The target is an MmcQ/YjbR family DNA-binding protein from Bacillota.

Target sequence: MQYEEIRAYCLDKQGAMETFPFGDDVAVMKIGNKMFALLSHRDGISHISLKCEPDVSEVLREQYAAIKPGYHLNKRHWNTVELDETIPAEEIIGMVDRSYNLVFKSLKKAEREAISAFKCYR

Starting minibinder sequence: GDAEKRRKFNALSPEKQAEFLRKMREFYLQFLADLAAELKLVAVLAGEITPETEVTYTEEELVAKLSDDDAEQLEDEMNYYFPALVNRLAQ

Predicted complex (target, then binder):
């Protein structure tokens, strides 16, 4: 799955906003003020960092060499995936969905309700 | 890790070190400003205030309102930003 396809998929998530707090080479996908994906594309190498429960993270890293503990992030809650085409697109999409849902559940009730009603935050 | 981050920072010129500290402070203050905006939004959605209500928080008040999740987010963002900023200033 190519970088631009994954980027588009993240942005299609309800309430998702793309931000660049760390500079132009890292796209941070947020809902509310919480990150659910960090995408980088530098020197032809693409990575996506995604939030995941610690036990699920361990299983994924055992299955896929391209998945490492989160780079510069809380390694117990984040994985970093190199987009080297060794992981099926449906697995990457599933990891994005999992990260999005974890972060969505962590939002305050009022924020979850506003996103569910198709309100845009800006 | 932390030893490498410190080594790279120490290799910066004094002017670049000062710029780094200023930008890290700005990043931290921007995070708190975003938290303040989130707190206002939640209060508006809960019907406690209107969007036109002026709400101001001091830095100390915002720090006191950090949830465990907010504090974890701040730590993650600063840990990600530190090496990116050092590398940019070293160019």
């Amino acid at each position: 799955m190519q970088y631009e396809e994954i980027r588009a998929y993240c942005l299609d998530k309800q309430g998702a906003m793309e931000t660049f707090p760390f500079g132009d080479d890292v796209a941070v996908m947020k809902i509310g003020n919480k990150m659910f994906a960090l995408l980088s594309h530098r020197d032809g190498i693409s990575h996506i960092s995604l939030k995941c429960e610690p036990d699920v993270s361990e299983v994924l890293r055992e299955q896929y060499a391209a998945i490492k503990p989160g780079y510069h992030l809380n390694k117990r809650h984040w994985n970093t995936v190199e987009l080297d085409e060794t992981i099926p697109a449906e697995e990457i999409i599933g990891m994005v969905d999992r990260s999005y849902n974890l972060v969505f559940k962590s939002l305050k009730k009022a924020e979850r309700e506003a996103i569910s009603a198709f309100k845009c935050y800006r | 890790g932390d030893a490498e981050k410190r080594r790279k920072f120490n290799a910066l010129s004094p002017e670049k070190q000062a710029e780094f500290l200023r930008k890290m402070r700005e990043f931290y203050l921007q995070f708190l400003a975003d938290l303040a905006a989130e707190l206002k939004l939640v209060a508006v959605l809960a019907g406690e205030i209107t969007p036109e209500t002026e709400v101001t928080y001091t830095e100390e008040e915002l720090v006191a309102k950090l949830s465990d999740d907010d504090a974890e987010q701040l730590e993650d963002e600063m840990n990600y930003y530190f090496p990116a900023l050092v590398n940019r200033l070293a160019q």

All structures and binding outcomes described here are computational predictions, not laboratory measurements.

The first step, Tyr80Thr, replaces a residue on binder helix 4 that rests against the target's Phe22, Val26, Leu38, His72 and Leu73. The modelled interface deteriorates sharply, and the starting design remains the incumbent. The variant cannot be placed reliably on the target, probably because threonine is too short to cover this largely hydrophobic patch.

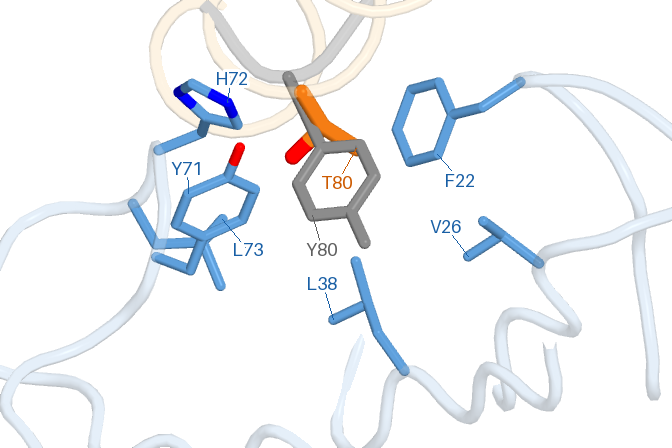
Tyr80Thr overlaid on the earlier pose, with the old side chain gray, the new one orange and target residues, including Phe22 and His72, blue. In every panel, a dashed line is a polar contact in that particular model; the text follows the consensus of the predictions, so the two can differ.

Tyr80Val puts a small nonpolar side chain in place of the same ring. This variant is expected to be a much weaker binder than the incumbent. No dependable binding arrangement emerges, which suggests that hydrophobic character cannot make up for the lost bulk.

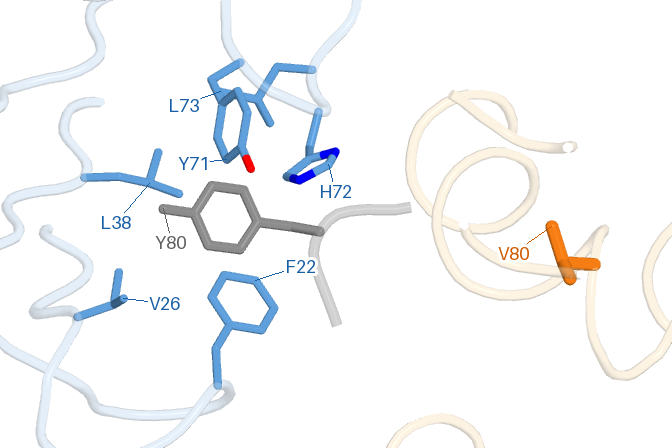
Tyr80Val overlaid on the earlier pose, among target residues including Phe22, Val26 and Leu38.

Asp76Ile, also on helix 4, removes a carboxylate residue that touches the target's Leu73 and hydrogen-bonds to its Trp78. The predicted effect is negative. The binder's placement becomes uncertain; one plausible cause is that isoleucine cannot accept a hydrogen bond from the indole.

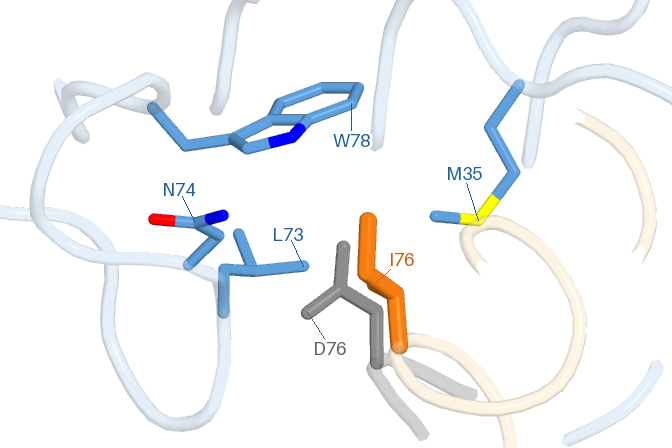
Asp76Ile with the target's Met35, Leu73, Asn74 and Trp78.

Tyr80Leu returns to the position facing the target's Phe22 and Leu73, with a larger aliphatic residue than valine. The modelled interface deteriorates severely. The variant has no well-defined position, and the three replacements together suggest that this patch needs the reach or flat aromatic face of tyrosine.

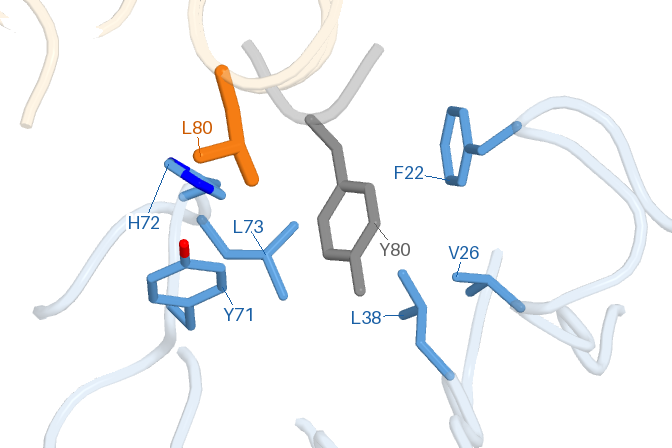
Tyr80Leu overlaid on the earlier pose, near the target's Phe22, Tyr71 and Leu73.

Asp76Asn swaps the acid beside the target's Leu73 and Trp78 for an amide of similar size. The predicted effect is strongly negative, and no trustworthy contacts can be read. Since asparagine can still accept a hydrogen bond, the important feature may be the negative charge, which both it and isoleucine lack.

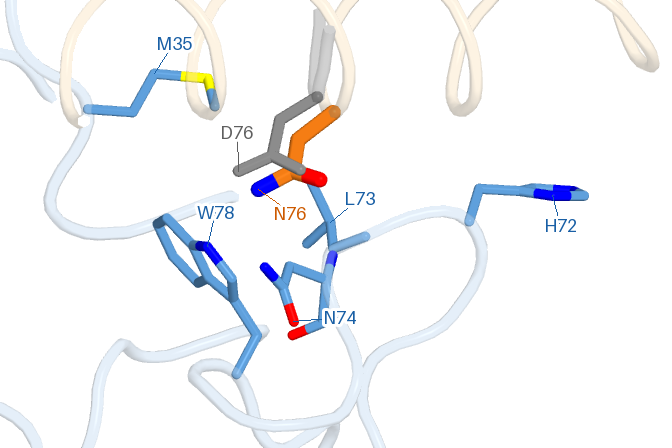
Asp76Asn overlaid on the earlier pose, near the target's Leu73, Asn74 and Trp78.

Gln73Asp/Tyr81Trp/Arg88Val alters three helix 4 residues. Gln73 touches the target's Lys34 and Met35 and hydrogen-bonds to the Met35 backbone, while Tyr81 leans on target Phe22 and Arg88 bonds to that residue's backbone. A far weaker binder is expected. The complex is too uncertain to interpret, and although each change could disturb an existing contact, none can be blamed individually.

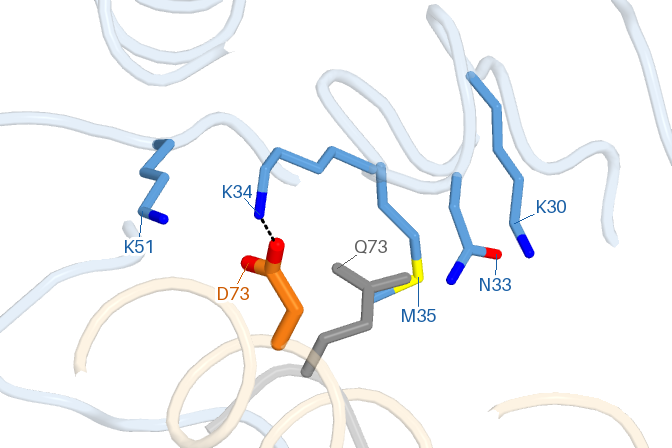
Gln73Asp with target residues including Lys34, Met35 and Lys51.

Leu35Phe enlarges a residue on binder helix 2 that only grazes the target's Asn33. The modelled interface improves greatly, and the variant becomes the incumbent. Phenylalanine makes the same marginal contact, so the contacts do not explain the gain. Better packing within the binder is one possibility.

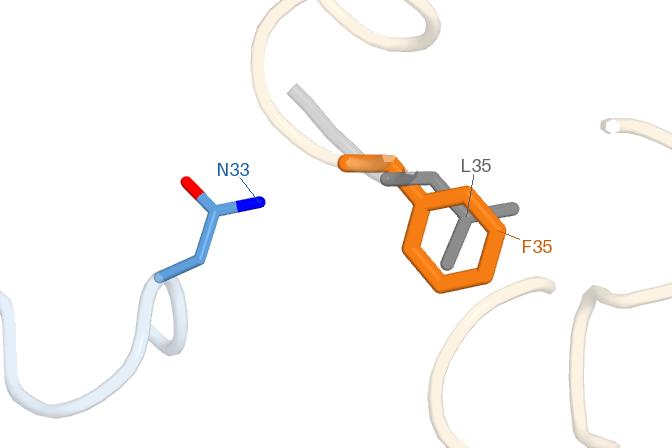
Leu35Phe beside the target's Asn33.

Pro83Trp replaces a helix 4 proline that lies against the target's His72. The predicted effect is strongly positive, and the change is carried forward. Trp83 still meets His72, and new hydrogen bonds join binder Asn79 to the His72 backbone, and binder Glu38 and the Asp34 backbone to target Asn33. Glu38 leaves target Gly32. The indole may offer histidine a broader surface, and removing proline may also make the helix more regular.

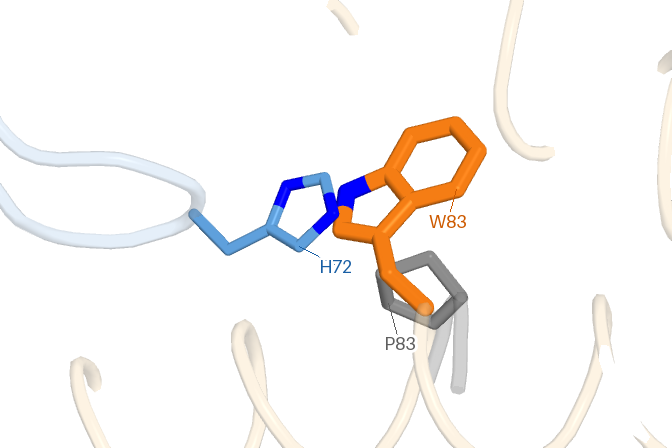
Pro83Trp beside the target's His72.

The next step is Ala46Lys/Leu66Met/Gln73Glu. Ala46 on helix 2 just brushes the target's Ala110, Leu66 lies in a loop without steady target contact, and Gln73 now only rests on the target's Lys34 and Met35. The modelled interface deteriorates greatly. Glu73 touches Lys34 and bonds to the Met35 backbone, while Lys46 and Met66 add no contact. Binder Tyr81 and Ala84 gain contacts with target Pro21 and Phe22, respectively, but the hydrogen bonds to target Asn33 disappear, suggesting an unfavorable shift of the binder.

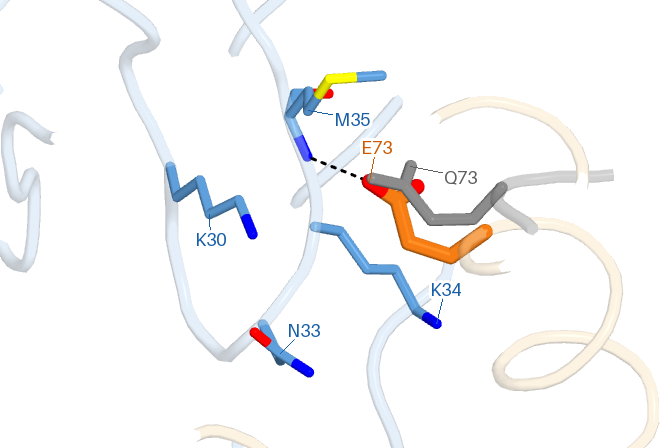
Gln73Glu with the target's Lys30, Asn33, Lys34 and Met35.

Glu38Tyr/Asp70Trp/Asn79His introduces rings on helices 2 and 4. Glu38 bonds to the target's Asn33 and lies close to its like-charged Glu111, Asp70 forms salt bridges with target Lys34 and Lys108, and Asn79 bonds to the His72 backbone. The variant is expected to be a weaker binder. Tyr38 now rests on Glu111, Trp70 on Asn33, and His79 on His72 and Leu73. This packing apparently does not repay the lost polar interactions, even though binder Asp69 takes over a salt bridge to Lys34.

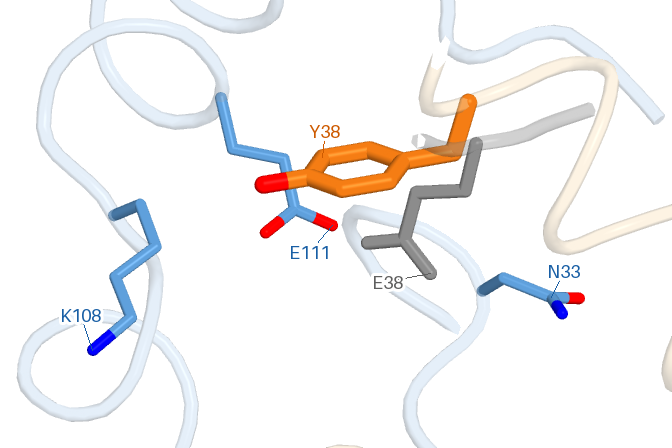
Glu38Tyr with the target's Asn33, Lys108 and Glu111.

Gly1Ser/Ala46Lys/Gln73Glu combines a change at the binder's N-terminus, which has no lasting target contact, with the two already tried near target Ala110 and near Lys34 and Met35. The modelled interface improves, and all three enter the incumbent. Lys46 settles against Ala110, Glu73 touches Lys34 and bonds to the Met35 backbone, and binder Glu38 gains a salt bridge to target Lys108. An acid plausibly suits this lysine-rich surface. However, the earlier combination differs only in carrying Leu66Met instead of Gly1Ser, and neither site engages the target, so the contrast is probably indirect.

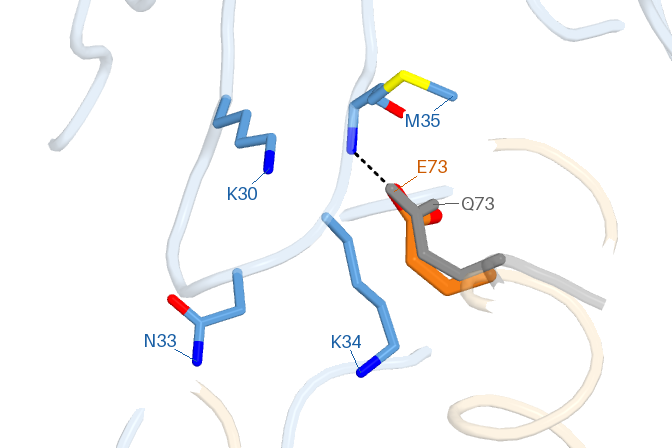
Gln73Glu near the target's Lys30, Asn33, Lys34 and Met35.

Glu38Val/Glu73Asp/Glu77Leu alters three binder acids. Glu38 engages the target's Asn33, Lys108 and Glu111, Glu73 its Lys34 and Met35, and Glu77, on helix 4, lies across its Phe22 and Met35 while pairing with Lys30. The predicted effect is strongly negative. Val38 touches target Gly32, Asp73 keeps the backbone bond and pairs with target Lys51, and Leu77 retains the nonpolar contacts. Losing the Lys30 and Lys108 bridges and the Asn33 bonds probably outweighs the gains.

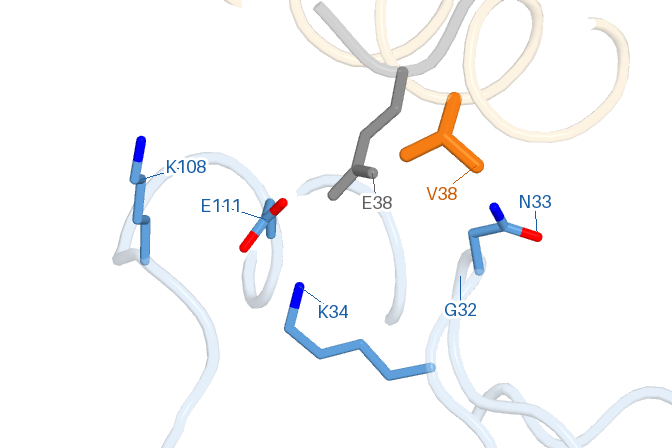
Glu38Val with target residues including Gly32, Asn33 and Lys108.

Glu72Phe replaces a helix 4 acid that forms a salt bridge with the target's Lys51. Predicted binding is essentially unchanged, and the incumbent stays. Phe72 finds no steady partner, while binder Asp76 gains contact with target Leu73 and a bond to the Asn74 backbone. The bridge seems either dispensable or offset by these additions.

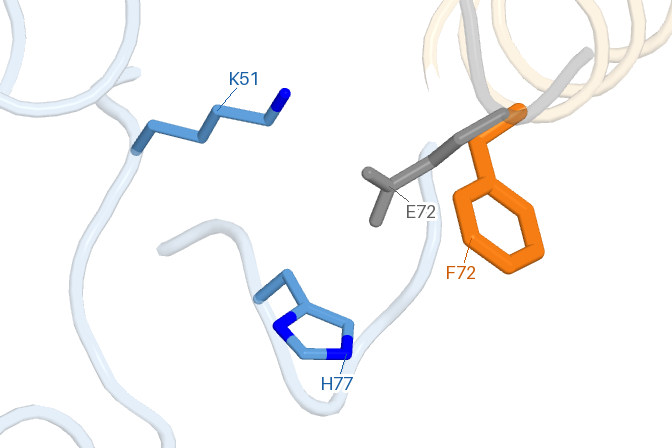
Glu72Phe with the target's Lys51 and His77.

Asn79Asp places a charge on the helix 4 residue that hydrogen-bonds to the backbone of target His72. The predicted effect is neutral, so the change is not kept. Asp79 loses the bond and scarcely reaches His72, implying that this interaction contributes little.

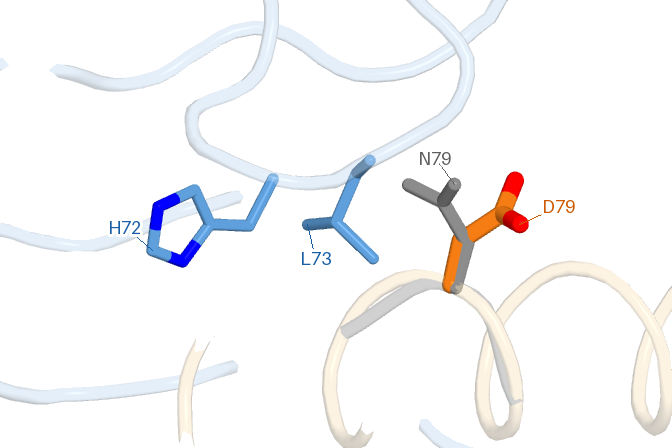
Asn79Asp with the target's His72 and Leu73.

Asp69Gln lengthens and neutralizes a helix 4 side chain that touches the target's Ser106. The modelled interface holds roughly level, and Asp69 is retained. Glutamine makes the same contact, which apparently does not depend on charge.

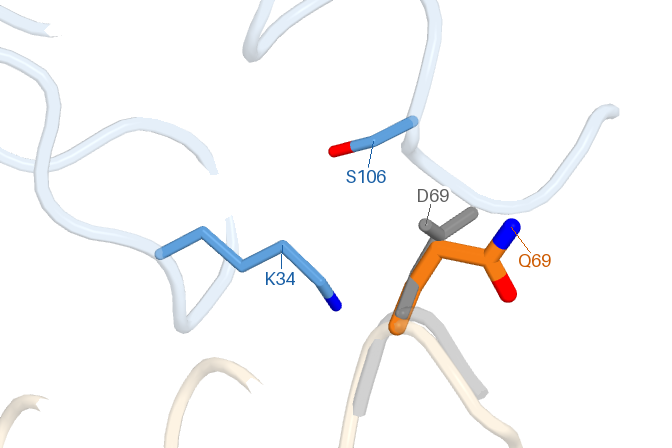
Asp69Gln with the target's Lys34 and Ser106.

Glu38Asp/Glu77Leu/Tyr81His shortens the acid that reaches target Asn33 and Lys108, removes the one paired with target Lys30, and shrinks a ring lying on target Phe22. A weaker binder is expected. Asp38 loses both polar partners yet remains near the target's negative Glu111. Leu77 and His81 still touch Phe22, but the Lys30 bridge is gone and binder Phe27 leaves target Pro21 and Phe22. The lost salt bridges may contribute, though no single change is isolated.

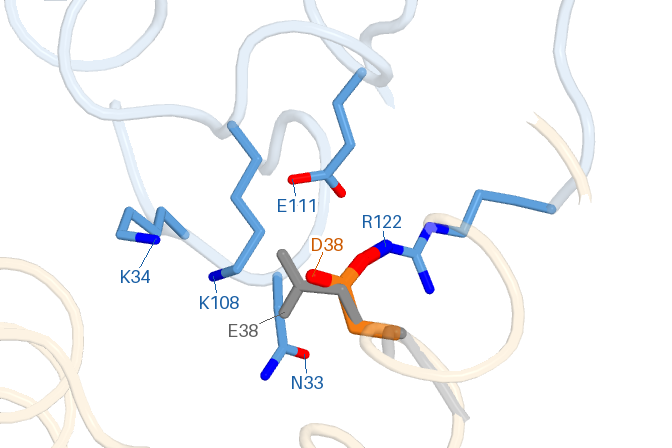
Glu38Asp with target residues including Asn33, Lys108 and Glu111.

The best design overall carries Gly1Ser/Leu35Phe/Ala46Lys/Gln73Glu/Pro83Trp. Its interface is modelled with confidence, and it is expected to be a much stronger binder than the starting design.

Final sequence: SDAEKRRKFNALSPEKQAEFLRKMREFYLQFLADFAAELKLVAVLKGEITPETEVTYTEEELVAKLSDDDAEELEDEMNYYFWALVNRLAQ

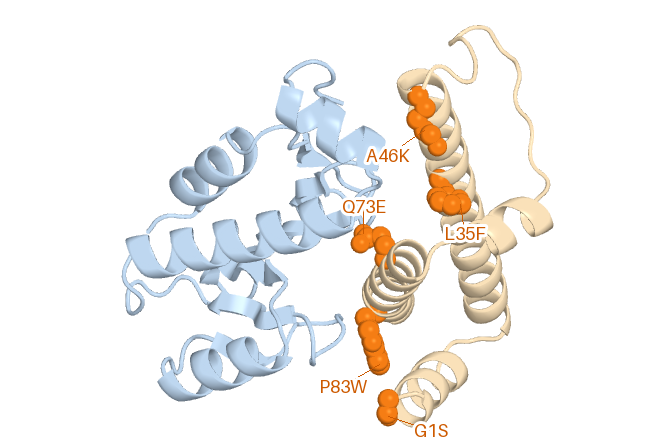
The final complex, with the target pale blue, the binder pale orange and side chains that differ from the start as orange spheres.

Against this target, the predictions favor an aromatic center on binder helix 4, flanked by acids. Tyr80 covers the target patch formed by Phe22, Val26, Leu38 and Tyr71 through Leu73, with binder Phe27 and Tyr81 also meeting Phe22. Tryptophan is strongly preferred to proline at position 83, against target His72. Phenylalanine is likewise favored at position 35, although it hardly contacts the target.

Around this center, the predictions favor Asp76 facing target Trp78, and acids that reach the target's lysines: Glu77 for Lys30, Asp70 for Lys34 and Lys108, and Glu38 for Lys108 as well as Asn33. Support for those three, as for binder Glu73 and Lys46, comes only from combined changes. Positions 69, 72 and 79 each tolerate the one substitution tried alone. The models disfavor smaller, nonaromatic residues at position 80, uncharged replacements for Asp76, and combinations that give up the lysine salt bridges at positions 38, 70 and 77 or the hydrogen bonds to target Asn33.